# Minibinder variants against putative pterin-4-alpha-carbinolamine dehydratase

Target sequence: MMSQTELLRKKSHPVDQALTPEEIQQYLTVLDGWSLQGLHIAKSFEFKNYYQTIAFVNAIAFIVHTEDHHPELEVGYNRCVVKFYTHSVNEGLGGISENDFICAAKIDALAGNQFAPMSH

Starting binder: SLLETVIRLFKNLMLMSDPEELLEFWKGMYGSFKEKFEKAGKKEIAKFYQKLIEESEKAVKENQ

Here is the predicted structure of the unmutated complex.
Amino acid sequence: MMSQTELLRKKSHPVDQALTPEEIQQYLTVLDGWSLQGLHIAKSFEFKNYYQTIAFVNAIAFIVHTEDHHPELEVGYNRCVVKFYTHSVNEGLGGISENDFICAAKIDALAGNQFAPMSH
Amino acid sequence: SLLETVIRLFKNLMLMSDPEELLEFWKGMYGSFKEKFEKAGKKEIAKFYQKLIEESEKAVKENQ
Repeated sequence: MMSQTELLRKKSHPVDQALTPEEIQQYLTVLDGWSLQGLHIAKSFEFKNYYQTIAFVNAIAFIVHTEDHHPELEVGYNRCVVKFYTHSVNEGLGGISENDFICAAKIDALAGNQFAPMSH
Repeated sequence: SLLETVIRLFKNLMLMSDPEELLEFWKGMYGSFKEKFEKAGKKEIAKFYQKLIEESEKAVKENQ
């Protein structure tokens, strides 16, 4: 079973096949707070204000730059829901791939524990 | 503080990326913000972004 640390060392790569439901559940066990929502894995992150929320989104831009794999984001004034899926797998029908979990692990590492205990 | 938040995000990115590539991206983005606020006469906001860049450069140097 791949650990969060092992996922962080990987880089997004071309994939043809979506993960099986069993594989998805194994990865979800490794990452805290991510859940399957339709074709996406998703996690909600909370912040003290809009500026911290946008700082997080700006930092995500670097991860997108290096991984060439884009999340969908739902951004509120103090919340960001990060969603990943891979459109190209299963001959374009889409699904969840290892790249979604690689990027999810990097988002978790970006957030770290430093966000949750921040004072207003 | 917001500055502390942004620097923590930067340091977390350094743990999983090439520090020089990260710094170049960071400086491009926040340098653009600094320039826009300077042109708008918002000197204190521009100083915030300059300080952010300086702390990021310091973090890369200390990691080496």

All structures here are computer models, and all binding effects are predicted from them, not measured.

## Candidate 1: p.Leu13Phe + p.Glu21Met + p.Leu22Ile + p.Phe25Val

In the starting binder, our first parent sequence, all four original residues touch target Phe62. The candidate ranks far lower. It has no reliable modelled pose, perhaps because the side chains surrounding that ring all change shape together.

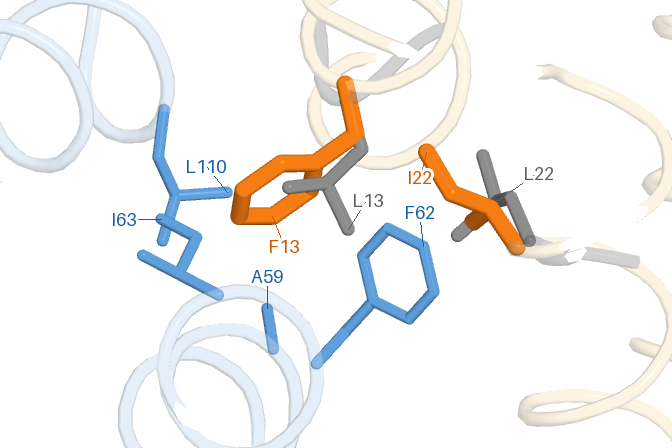
Binder swaps p.Leu13Phe + p.Leu22Ile are overlaid on the parent pose near target Phe62 and Ile63, with old side chains gray, new ones orange and target residues blue. Only one of the repeated predictions is pictured each time, with dashes for its possible hydrogen bonds; the discussion ignores those that don't recur across predictions.

## Candidate 2: p.Asn12Ser + p.Leu22Ser + p.Phe25Ile + p.Met29Gly

Binder Asn12 hydrogen-bonds to the backbone of target Leu110, Leu22 and Phe25 meet target Phe62, and Met29 touches target Asn58. These swaps are expected to hurt greatly. No convincing pose emerges; the smaller side chains may leave gaps.

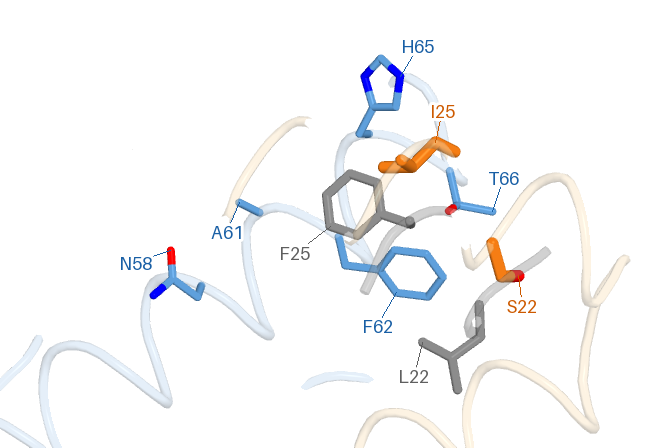
Swaps p.Leu22Ser + p.Phe25Ile appear beside target Phe62 and His65.

## Candidate 3: p.Leu2Asp + p.Leu9Phe + p.Trp26Phe + p.Glu55Lys

Binder Leu9, in helix 1, lies against target Ala55, Phe56, Ala59, Leu110 and Phe115. Binder Leu2 touches target Tyr51, Trp26 touches target Ala59, and Glu55 has no steady partner. This combination ranks far lower. Its placement is uncertain, though a rigid ring may fit poorly where Leu9 sits.

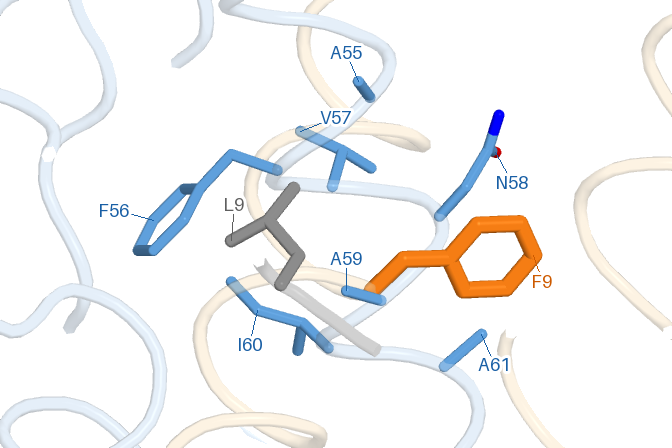
Swap p.Leu9Phe is overlaid on the parent pose near target Phe56 and Ala59.

## Candidate 4: p.Leu2Val + p.Val6Phe + p.Met16Gln + p.Phe25Trp

Binder Met16 contacts target Lys106, Ala109 and Leu110, while binder Val6 only grazes target Ala55. The swaps are expected to hurt. Without a dependable pose, one tentative explanation is that polar glutamine suits this largely nonpolar patch poorly.

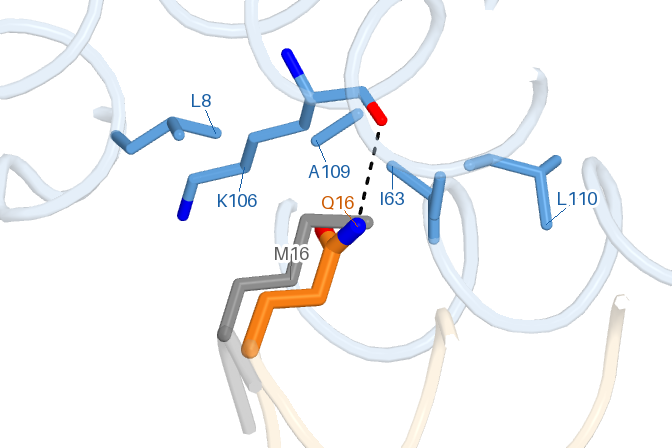
Swap p.Met16Gln appears with target Lys106, Ala109 and Leu110.

## Candidate 5: p.Val6Lys + p.Leu9Tyr + p.Met16Leu + p.Leu22Ile

Binder Val6 and Leu9 face target Ala55, Met16 meets target Ala109, and Leu22 meets target Phe62. The candidate ranks lower. Its contacts are unresolved, but added charge and bulk may disturb hydrophobic packing.

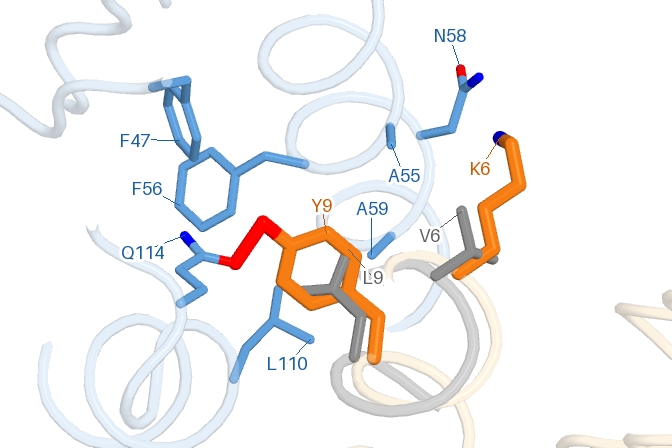
Swaps p.Val6Lys + p.Leu9Tyr are shown near target Ala55 and Phe56.

## Candidate 6: p.Ile7Met + p.Met16Ile + p.Glu24Ser + p.Phe37Ala

Of these binder residues, only Met16, late in helix 1, steadily touches the target, at Lys106, Ala109 and Leu110. The candidate ranks far higher and becomes the parent sequence, carrying all four swaps forward.

Ile16 keeps target Lys106 and Ala109 and trades target Leu110 for Leu8, while binder Leu13 loses target Ala59. Branched isoleucine is less flexible than methionine and may give up less freedom on packing. The other swaps could act through the binder's fold, so none earns the credit alone.

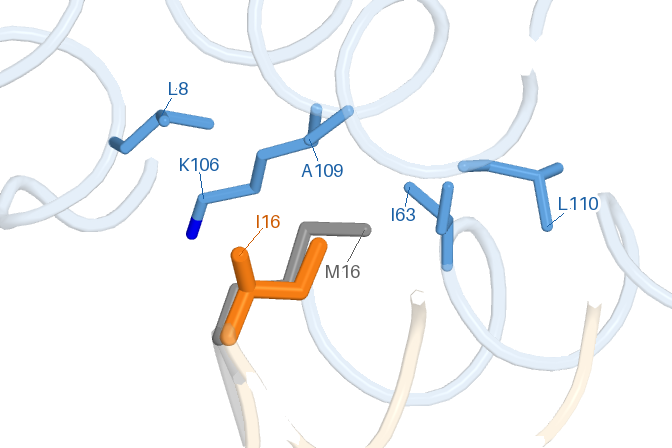
Swap p.Met16Ile appears with target Leu8, Lys106 and Ala109.

## Candidate 7: p.Leu2Ile + p.Arg8Tyr + p.Ile16Gln + p.Ser17Leu

Binder Arg8 touches target Gln114, Ile16 meets the patch around target Ala109, and loop residue Ser17 borders target Phe62. The changes are expected to hurt substantially. No trustworthy pose results, although glutamine at position 16 is again a suspect.

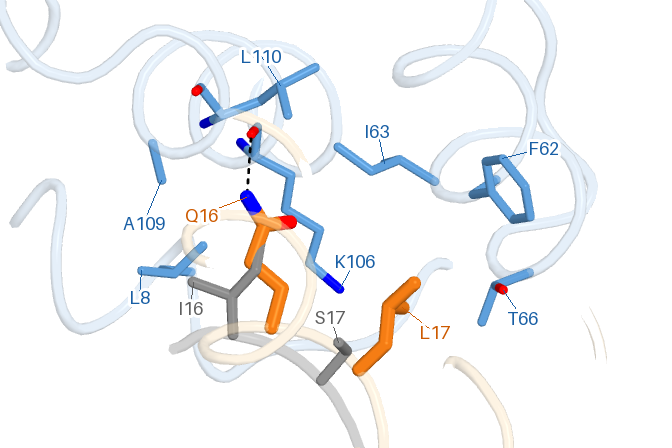
Swaps p.Ile16Gln + p.Ser17Leu are drawn near target Phe62 and Ala109.

## Candidate 8: p.Val6Ile + p.Leu22Ala + p.Ser32Gly + p.Leu52Val

Binder Leu22, in helix 2, rests against target Phe62 and Val6 grazes target Ala55; binder Ser32 and Leu52 lack steady target contacts. The result ranks far lower. Ala22 still reaches the ring, Ile6 still only grazes, and binder Leu2 gains target Gln52. The likeliest cost is that alanine covers less of the ring than leucine.

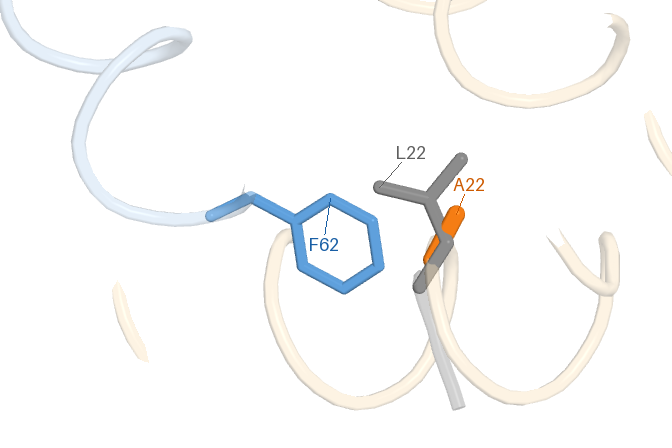
Swap p.Leu22Ala is shown beside target Phe62.

## Candidate 9: p.Leu2Phe + p.Arg8Leu + p.Ile16Ala + p.Phe33Arg

The original binder residues touch target Tyr51, Gln114, Ala109 and Asn58, respectively. Replacing them is expected to hurt greatly. The pose is uncertain; shrinking Ile16 and putting a charge in place of Phe33 may both remove hydrophobic packing.

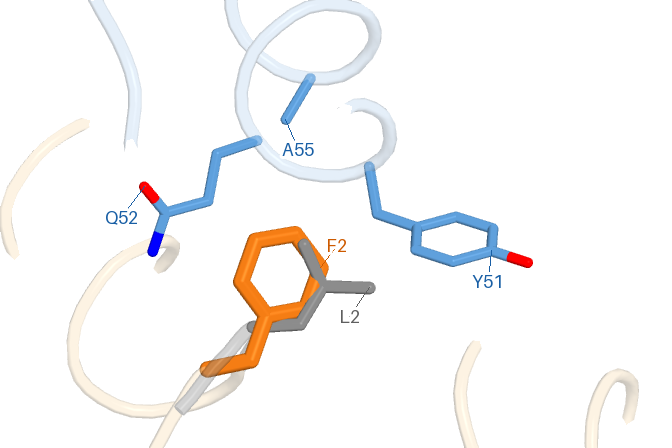
Swap p.Leu2Phe is overlaid on the parent pose near target Tyr51.

## Candidate 10: p.Leu9Tyr + p.Glu21Lys + p.Trp26Phe + p.Ala40Lys

Binder Leu9 and Trp26 share target Ala59, Glu21 touches target Phe62, and Ala40 has no steady partner. This candidate ranks far lower. Tyr9 loses target Phe115, Lys21 only brushes target Phe62, and binder Arg8 loses target Gln114. These losses may outweigh the new contact between Phe26 and target Phe62.

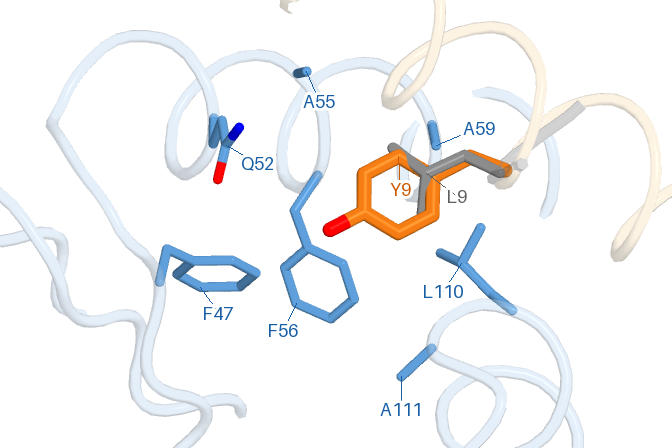
Swap p.Leu9Tyr appears among target Ala55, Phe56 and Leu110.

## Candidate 11: p.Leu2Ile + p.Leu9Phe + p.Leu13Met + p.Ser17Asp

Binder Leu9 and Leu13 share target Leu110, and binder Leu13 and Ser17 share target Phe62. The set is expected to hurt considerably. No reliable pose explains why, but the result fits the earlier trouble with rings at position 9.

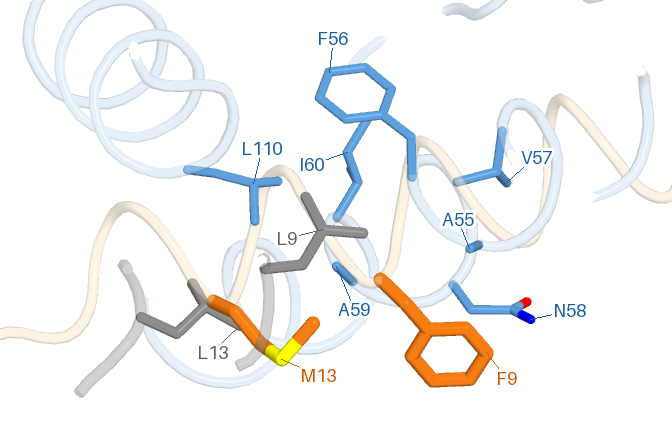
Swaps p.Leu9Phe + p.Leu13Met are overlaid on the parent pose near target Phe56 and Leu110.

## Candidate 12: p.Leu2Asn + p.Arg8Lys + p.Ile16Met + p.Leu22Ala

The outgoing binder residues meet target Tyr51, Gln114, Leu8 and Phe62, respectively. The variant ranks far lower.

Asn2 adds hydrogen bonds to target Asn49 and Gln52, and Met16 trades target Leu8 for Ile63 and Leu110. Meanwhile, binder Leu9 loses target Ala59 and binder Phe25 loses target His65. Hydrogen bonds must compete with water, so they may not repay disturbed packing.

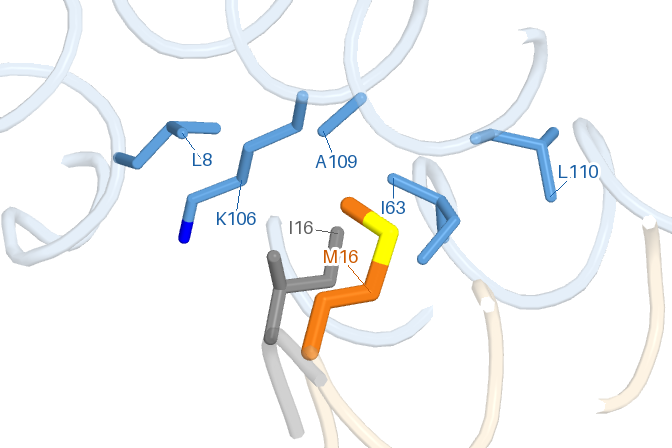
Swap p.Ile16Met appears with target Leu8, Ile63 and Leu110.

## Candidate 13: p.Thr5His + p.Arg8Thr + p.Leu9Met + p.Asn12Met

Binder Thr5 hydrogen-bonds to target Gln52, and Asn12 to the backbone of target Leu110. Binder Arg8 and Leu9 reach target Gln114 and Phe115. These swaps are expected to hurt markedly.

His5 touches target Phe47 and bonds to the backbone of target Gln52, but Met12 cannot replace asparagine's hydrogen bond. Thr8 loses steady contact and Met9 loses target Phe115, suggesting a poorer fit along helix 1.

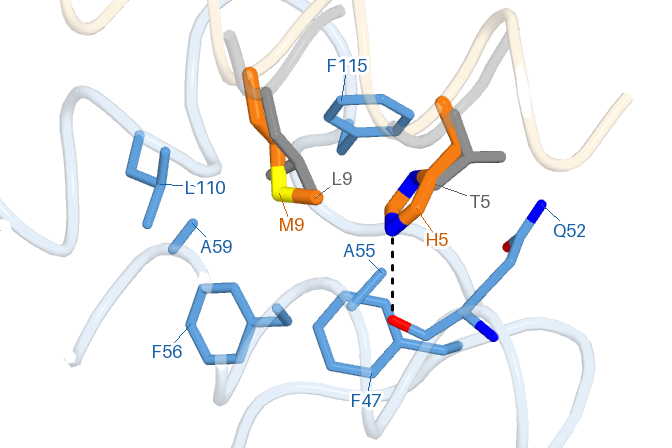
Swaps p.Thr5His + p.Leu9Met are drawn with target Phe47, Gln52 and Phe115.

## Candidate 14: p.Leu2Glu + p.Ser17Pro + p.Glu21Asp + p.Phe33Ile

Binder Ser17 and Glu21 border target Phe62, Leu2 meets target Tyr51, and Phe33 meets target Asn58. The candidate ranks far lower. Its placement is unresolved; proline might distort the loop between the contacting helices.

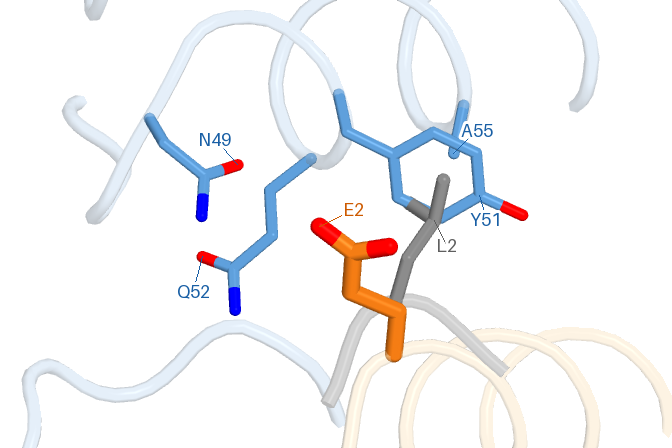
Swap p.Leu2Glu is shown near target Tyr51 and Gln52.

## Candidate 15: p.Leu2Phe + p.Leu9Glu + p.Leu13Ala + p.Ile16Leu

These binder residues form a hydrophobic stripe along helix 1, touching target Tyr51, Phe56, Ile63 and Ala109, respectively. The swaps are expected to hurt severely. No credible pose emerges, plausibly because burying glutamate is costly and alanine leaves a cavity.

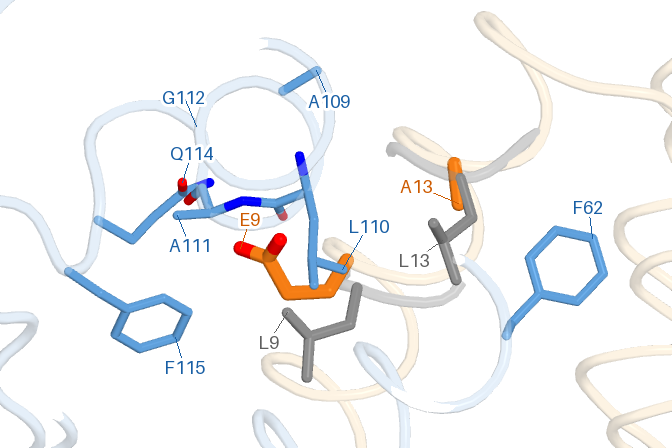
Swaps p.Leu9Glu + p.Leu13Ala are overlaid on the parent pose near target Leu110 and Phe115.

## Candidate 16: p.Leu2Gln + p.Val6Ile + p.Ser32Gly + p.Leu52Val

Binder Leu2 touches target Tyr51 and Val6 grazes target Ala55, while the other two lack steady target contacts. Together the swaps are expected to help, and all four enter the parent sequence.

Gln2 and Ile6 keep the same partners, so contacts do not explain the gain. Candidate 8 shares three of these swaps, which points to retaining Leu22, introducing Gln2, or both as the difference.

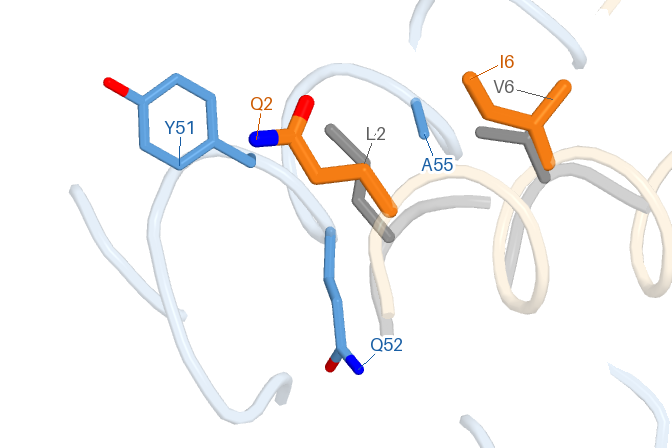
Swaps p.Leu2Gln + p.Val6Ile appear beside target Tyr51 and Ala55.

## Candidate 17: p.Ser17Ile + p.Glu21His + p.Leu22Trp + p.Phe25Trp

All four original binder residues gather around target Phe62. This version ranks far lower. Ile17 shifts to target Ile63 and Thr66, His21 loses steady contact, and both new tryptophans touch target Phe62, though Trp25 loses target Ala61. Binder Trp26 also moves from target Ala59 to Phe62, suggesting that the added bulk displaces helix 2.

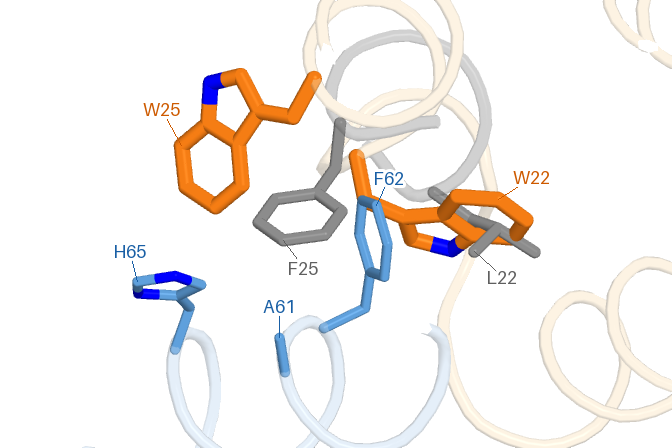
Swaps p.Leu22Trp + p.Phe25Trp are drawn with target Ala61, Phe62 and His65.

## The resulting design

Candidate 16 is the best overall and ranks far higher than the start. It carries p.Leu2Gln + p.Val6Ile + p.Ile7Met + p.Met16Ile + p.Glu24Ser + p.Ser32Gly + p.Phe37Ala + p.Leu52Val.

Final binder: SQLETIMRLFKNLMLISDPEELLSFWKGMYGGFKEKAEKAGKKEIAKFYQKVIEESEKAVKENQ

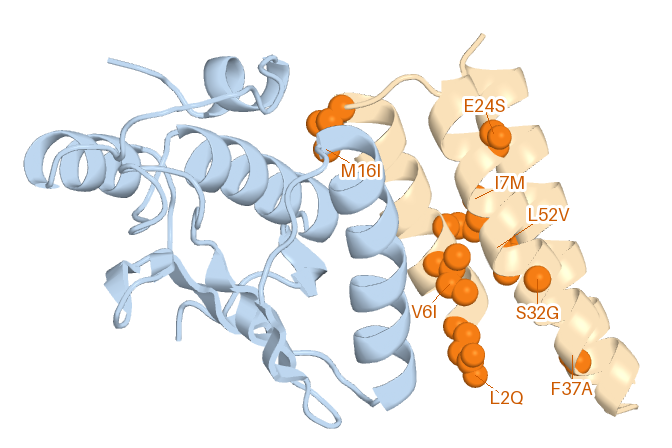
The complex shows the target in pale blue, the binder in pale orange and side chains changed from the start as orange spheres.

## What this target wants

The predictions favor an aliphatic stripe on binder helix 1: Leu9 against target Phe56, Leu110 and Phe115, Leu13 against target Phe62 and Ile63, and Ile16 against target Lys106 and Ala109. Beside it, the binder's polar Thr5 and Asn12 supply hydrogen bonds, Arg8 reaches target Gln114, and position 2 accepts glutamine. Around target Phe62, the favored binder residues are small Ser17, long Glu21, aliphatic Leu22 and aromatic Phe25, with Trp26 covering target Ala59 nearby.

The predictions disfavor designs with a ring or charge at binder position 9, glutamine or alanine at 16, a small residue at 22, or wholesale enlargement around target Phe62. Because every swap is made alongside others, these single-position preferences remain inferences.